The starting design is a nanobody modelled against L-lysine-8-amino-7-oxononanoate aminotransferase from Pseudomonadota, possibly a single domain of that enzyme. Every structure and outcome described here is a model's prediction, plausible but not verified by experiment.

Target sequence: MISKPQADGAIFTHGFTYSGHPVSCAAGLKNIEIMERENLCEHVEDVGDYFERRLHELEELEIVGDVRGRKFMMCLENVADKTTKELIAPEAKVGNRIADECQQRGLIVRPLAHMNILSPTLILNRDHVDFVVATLRESIEATTASLKADGYLPR

Starting nanobody: QVQLQESGGGLVQAGGSLRLSCAASGNIILFEETGWYRQAPGKERELVASIRMDGRTNYADSVKGRFTISRDNAKNTVYLQMNSLKPEDTAVYYCAAALLRLVPDDDVDEDDYQYWGQGTQVTVSS

Residues are numbered sequentially along each chain, without an antibody numbering scheme. The binder's CDR3 runs alongside a target loop. Binder L100 and L102 form backbone hydrogen bonds with target I108, and binder L102 and V103 do so with target S119, while the leucine side chains settle on neighbouring hydrophobic surface. CDR1 meets the target helix bearing H128 and F131, and CDR2 lies near target I123. Each variant is built on the incumbent, the best design so far, and compared with it.

The combined L99D, L100V and L102W change is predicted to hurt binding severely. In the incumbent, L99 lies against target G106 and I108, L100 against target L107, L124, H128 and F131, and L102 among target L107, V109, L118, P120 and V132. The variant cannot be placed reliably. A charge, a shorter branch and a bulky ring could each spoil this largely nonpolar fit, and their effects cannot be separated.

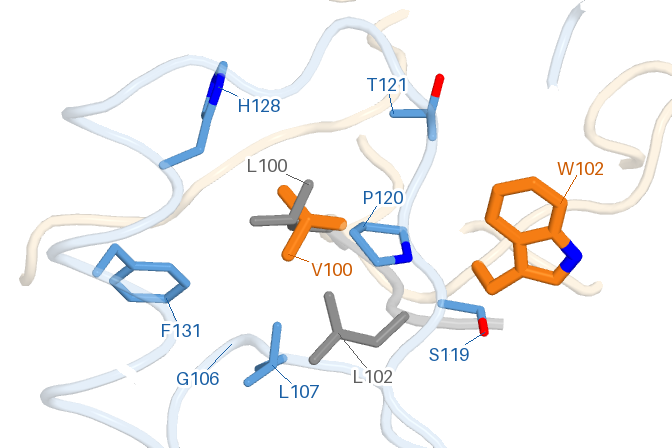
L102W and L100V are laid onto the earlier pose near target L107, P120 and F131, with old side chains gray, new ones orange and target residues blue. Each close-up shows one of several predicted models, with close polar atoms joined by dashes; the description keeps to bonds found in a majority of the models.

The variant with L99I, R101G and Y115F is expected to be a far worse binder than the incumbent. Binder L99 and R101 both lean on target I108, while Y115 only grazes target Q103 and G106. Again no dependable pose emerges. Isoleucine branches close to the backbone, and glycine removes a side chain and adds flexibility, so either might unsettle CDR3.

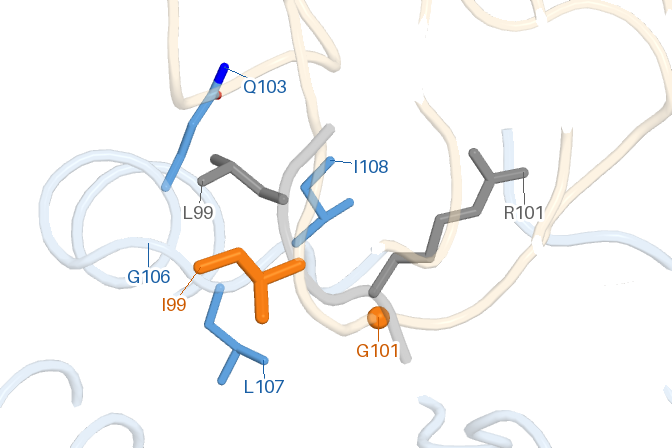
L99I and R101G are shown with target Q103, G106, L107 and I108.

For predicted binding, L99F, L102H and P104I together are very harmful. They put a rigid ring beside target G106 and I108, a polar ring in the hydrophobic site of binder L102, and isoleucine in place of a proline that brushes target S119. The model finds no convincing arrangement, so the cause remains uncertain.

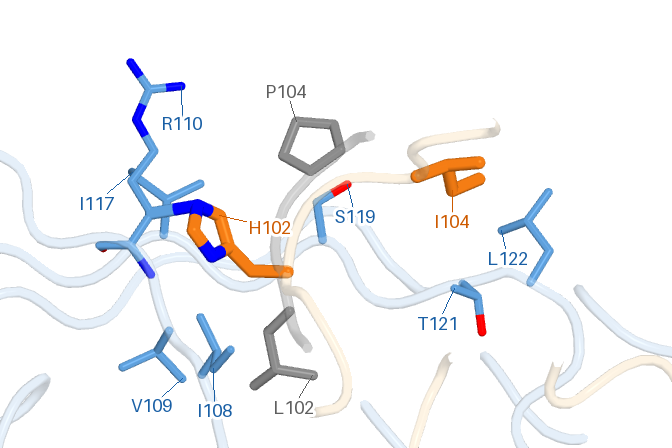
L102H and P104I are shown with target V109, R110, S119 and T121.

The single substitution M53Y roughly matches the incumbent in the prediction. This CDR2 methionine touches target T121, I123, L124 and H128. Tyrosine keeps the same neighbours and hydrogen-bonds to T121. The site evidently has room for a ring, but the added bond brings no clear gain, and methionine stays.

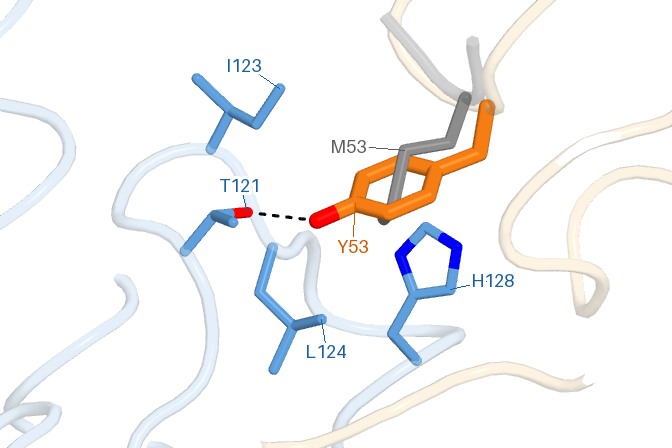
M53Y is shown with target T121, I123, L124 and H128.

The L30Y, L100Y and Q114Y change is predicted to weaken binding. Binder Y30 retains the leucine's contacts with target H128 and F131, while Y114 loses the glutamine's faint touch on target Q103 and I108. Binder Y100 keeps its backbone bond but trades target L124 and H128 for V132 and L122, hydrogen-bonding to the latter's backbone. The pose shifts: binder D107 gains a salt bridge to target R110, but CDR2 lets go of target T121 and I123. The larger ring at 100 may be displacing the binder at a cost the new bonds do not repay.

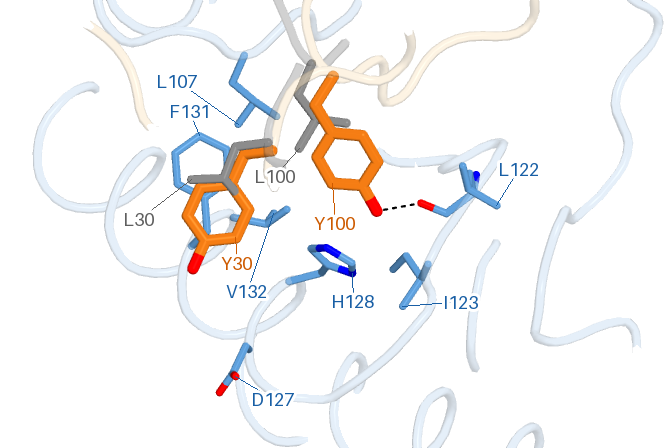
L100Y and L30Y are shown with target L107, L122, H128 and F131.

The variant carrying D54Y, L102G and P104Y is modelled as a worse binder than the incumbent. Binder Y54 touches target I123 as the aspartate did, and Y104 reaches target P120 and T121 and forms a backbone bond with S119. Binder G102 keeps its backbone bonds to target I108 and S119 but gives up all the leucine's side-chain packing. That vacated hydrophobic site is the likeliest cause, suggesting that backbone pairing cannot substitute for filling it.

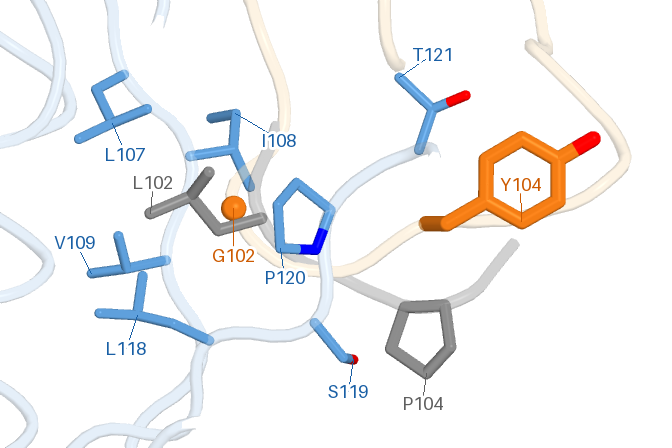
L102G and P104Y are shown with target V109, L118, P120 and T121.

For binding to the target, L99M is predicted to be beneficial. Methionine preserves the leucine's contacts with target G106 and I108 and extends to target Q103, although binder L100 loses touch with target H128. A slender, unbranched chain can probably follow this surface more closely than leucine does. M99 is carried forward in the new incumbent.

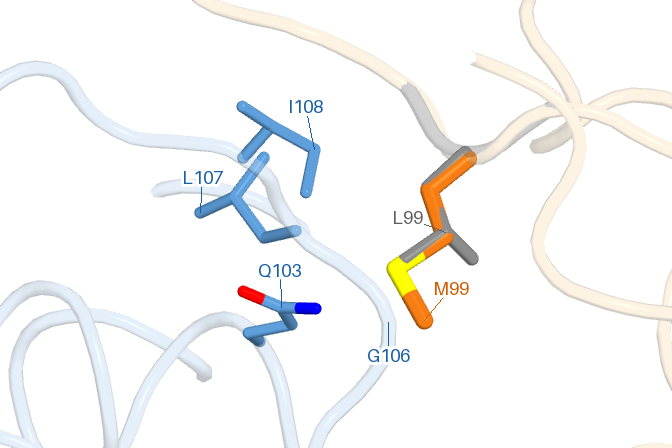
L99M is shown with target Q103, G106, L107 and I108.

The substitution set L30T, L102Y and D105E falls far short of the incumbent in the prediction. Threonine offers less nonpolar surface than leucine to target H128 and F131, and binder D105 has no steady contact to lose. The variant has no trustworthy pose. Tryptophan, histidine and now tyrosine at binder position 102 have all accompanied this result, hinting that the site suits aromatic rings poorly, although none is tested alone.

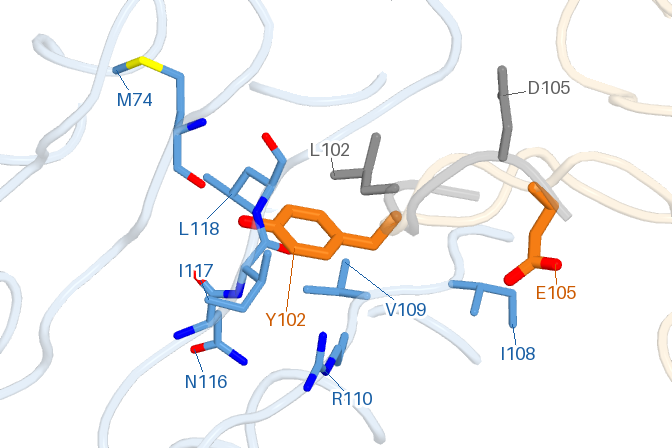
L102Y and D105E are laid onto the earlier pose near target V109, R110, I117 and L118.

The L30H, R101F and D111E change is expected to hurt binding greatly. Binder H30 still meets target F131 but no longer H128. Binder F101 rests on target I108 as the arginine did, and position 111 has no lasting contact before or after. These modest differences do not explain so large a decline.

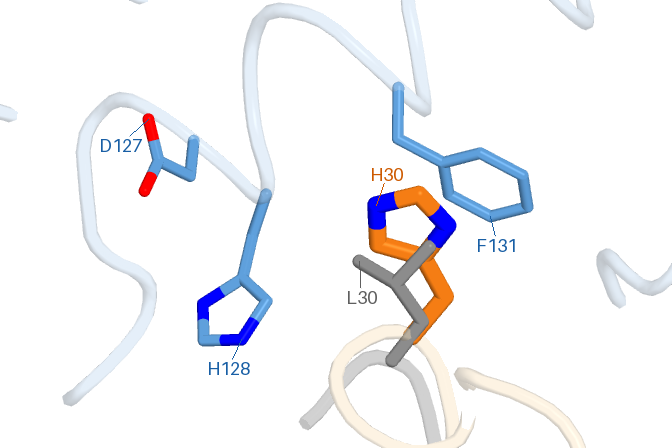
L30H is shown with target D127, H128 and F131.

The L100K variant is predicted to be a much poorer binder than the incumbent. The leucine sits among target L107, L124 and F131, and with lysine the model cannot settle on a pose. Because this change stands alone, the loss belongs to position 100. Burying a charged amine among nonpolar side chains is costly, which is a plausible explanation.

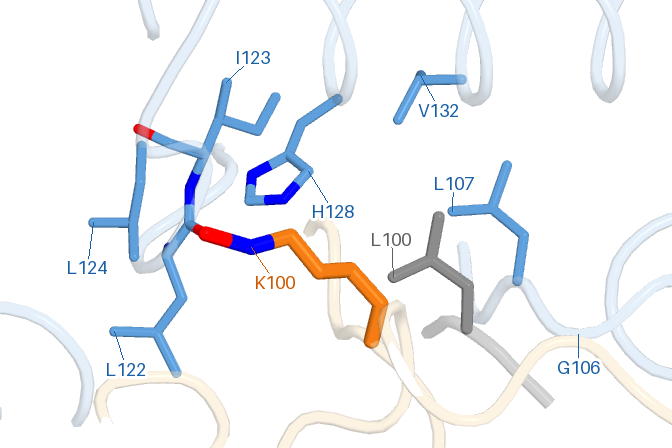
L100K is shown with target L107, L124, H128 and V132.

For modelled binding, L30P, V103L and P104A together are beneficial. Binder P30 keeps the contacts with target H128 and F131, while neighbouring I29 exchanges its backbone bond to H128 for packing against F131. At binder position 103, valine in the incumbent contributes only a backbone bond to target S119; leucine retains it and reaches target I108 and R110. Binder A104 still touches S119 and adds a backbone bond to it, plausibly because alanine has the amide hydrogen that proline lacks. No single change can claim the gain, and all three enter the incumbent.

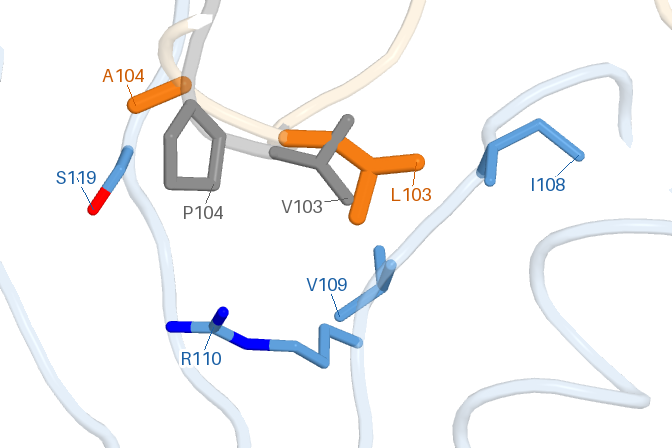
V103L and P104A are shown with target I108, V109, R110 and S119.

The set I29T, P30R and L103P is predicted to underperform the incumbent. Binder T29 regains the backbone bond to target H128 but leaves F131, and R30 touches F131 without H128. Binder P103 lies against target R110, I117 and S119, losing I108 and the backbone bond to S119. Binder L102 also switches a backbone bond from target S119 to R110, and L100 leaves F131. Thinner cover on F131 and rearranged backbone pairing may both contribute.

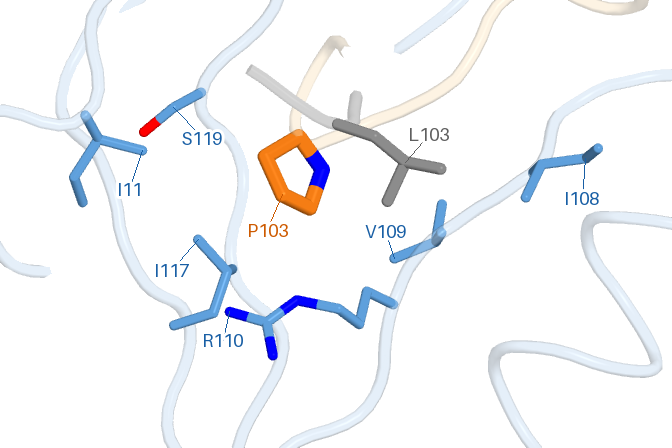
L103P is shown with target I108, R110, I117 and S119.

The L103F change is about neutral for predicted binding. Phenylalanine covers target I108 and R110 as leucine does, but its backbone bond to target S119 disappears, as does the side contact of binder A104 there. The broader ring may offset those losses. Leucine remains in the incumbent.

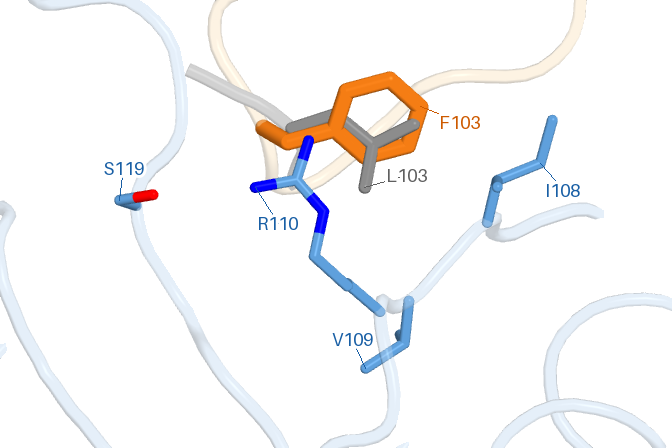
L103F is shown with target I108, V109, R110 and S119.

The variant with D54K, L100M and L103M is expected to bind less well than the incumbent. Binder M103 reproduces the leucine's contacts, and M100 exchanges target L124 for H128 and V132. Binder K54 moves from target I123 to L122, and M53 loses I123 as well. Each earlier variant in which CDR2 loosened its hold on I123 also ranked lower, though the methionine at 100 may share responsibility.

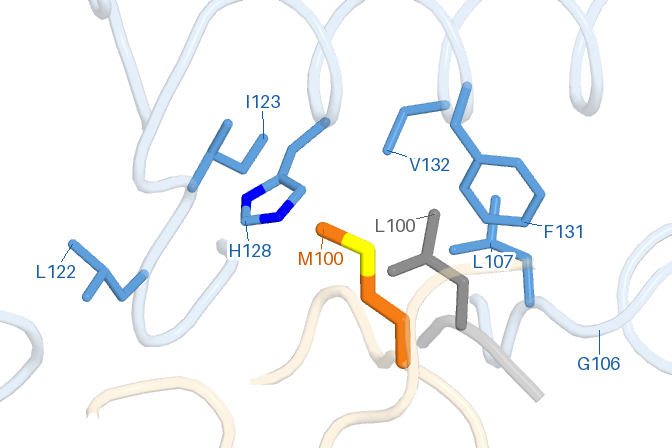
L100M is shown with target L107, H128, F131 and V132.

For binding to the target, M53I, L103F and V108L together are predicted to be beneficial. Binder I53 keeps target I123 and picks up H128, leaving T121 and L124. Binder F103 again covers target I108 and R110, while positions 103 and 104 lose their hold on target S119. Binder position 108 has no steady contact as either valine or leucine. Since L103F alone is neutral, the gain presumably involves the compact isoleucine, an indirect effect of binder L108, or the combination; the contacts do not settle which. All three are kept.

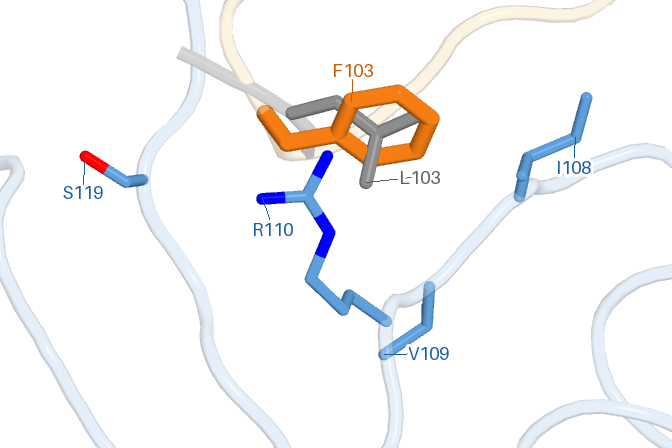
L103F is shown with target I108, V109, R110 and S119.

The substitution R101I leaves the design far behind the incumbent in the prediction. The arginine's only partner is target I108, yet isoleucine yields no reliable pose. Variants with glycine or phenylalanine here also fared very badly. That one contact hardly explains such sensitivity, and arginine may instead help maintain the shape or solvent-facing side of CDR3.

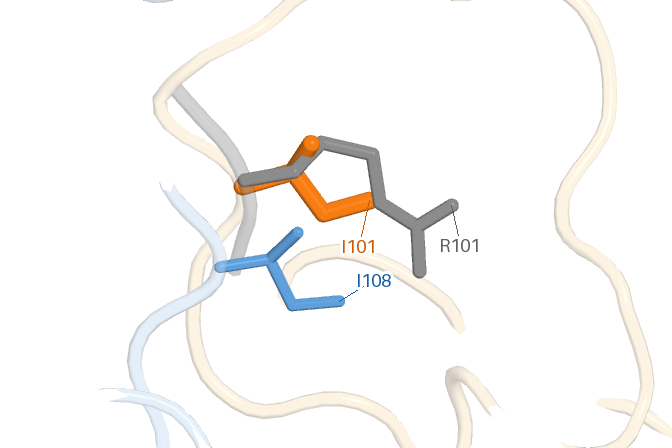
R101I is shown with target I108.

The best design overall carries L30P, M53I, L99M, V103F, P104A and V108L. It is predicted to bind far better than the starting nanobody, with a confidently modelled interface.

Final nanobody: QVQLQESGGGLVQAGGSLRLSCAASGNIIPFEETGWYRQAPGKERELVASIRIDGRTNYADSVKGRFTISRDNAKNTVYLQMNSLKPEDTAVYYCAAAMLRLFADDDLDEDDYQYWGQGTQVTVSS

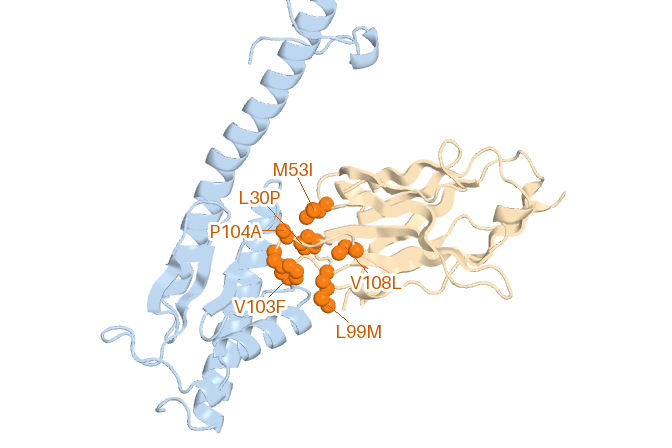
The final complex is shown with the target pale blue, the binder pale orange and side chains that differ from the start as orange spheres.

The predictions favor a binder whose CDR3 pairs its backbone with target I108 and S119 and fills the adjoining hydrophobic surface. Binder positions 100 and 102 carry this core, and both do best as leucine, the first against target L107 and F131, the second among target L107, V109, L118, P120 and V132. Between them, position 101 favors arginine. Position 99 prefers flexible methionine reaching target Q103, and position 103 accepts leucine or phenylalanine over target I108 and R110, with alanine beside it at 104. At the edges, the favored designs keep nonpolar residues at 29 and 30 against target F131, and isoleucine at 53 with aspartate at 54 against target I123.

The predictions argue most directly against lysine at binder position 100 and isoleucine at 101. Evidence from combined changes also discourages rings or glycine at 102, other replacements at 100 and 101, polar residues at 30, and pulling CDR2 away from target I123. Close nonpolar fit appears to count for more on this target than extra hydrogen bonds or salt bridges.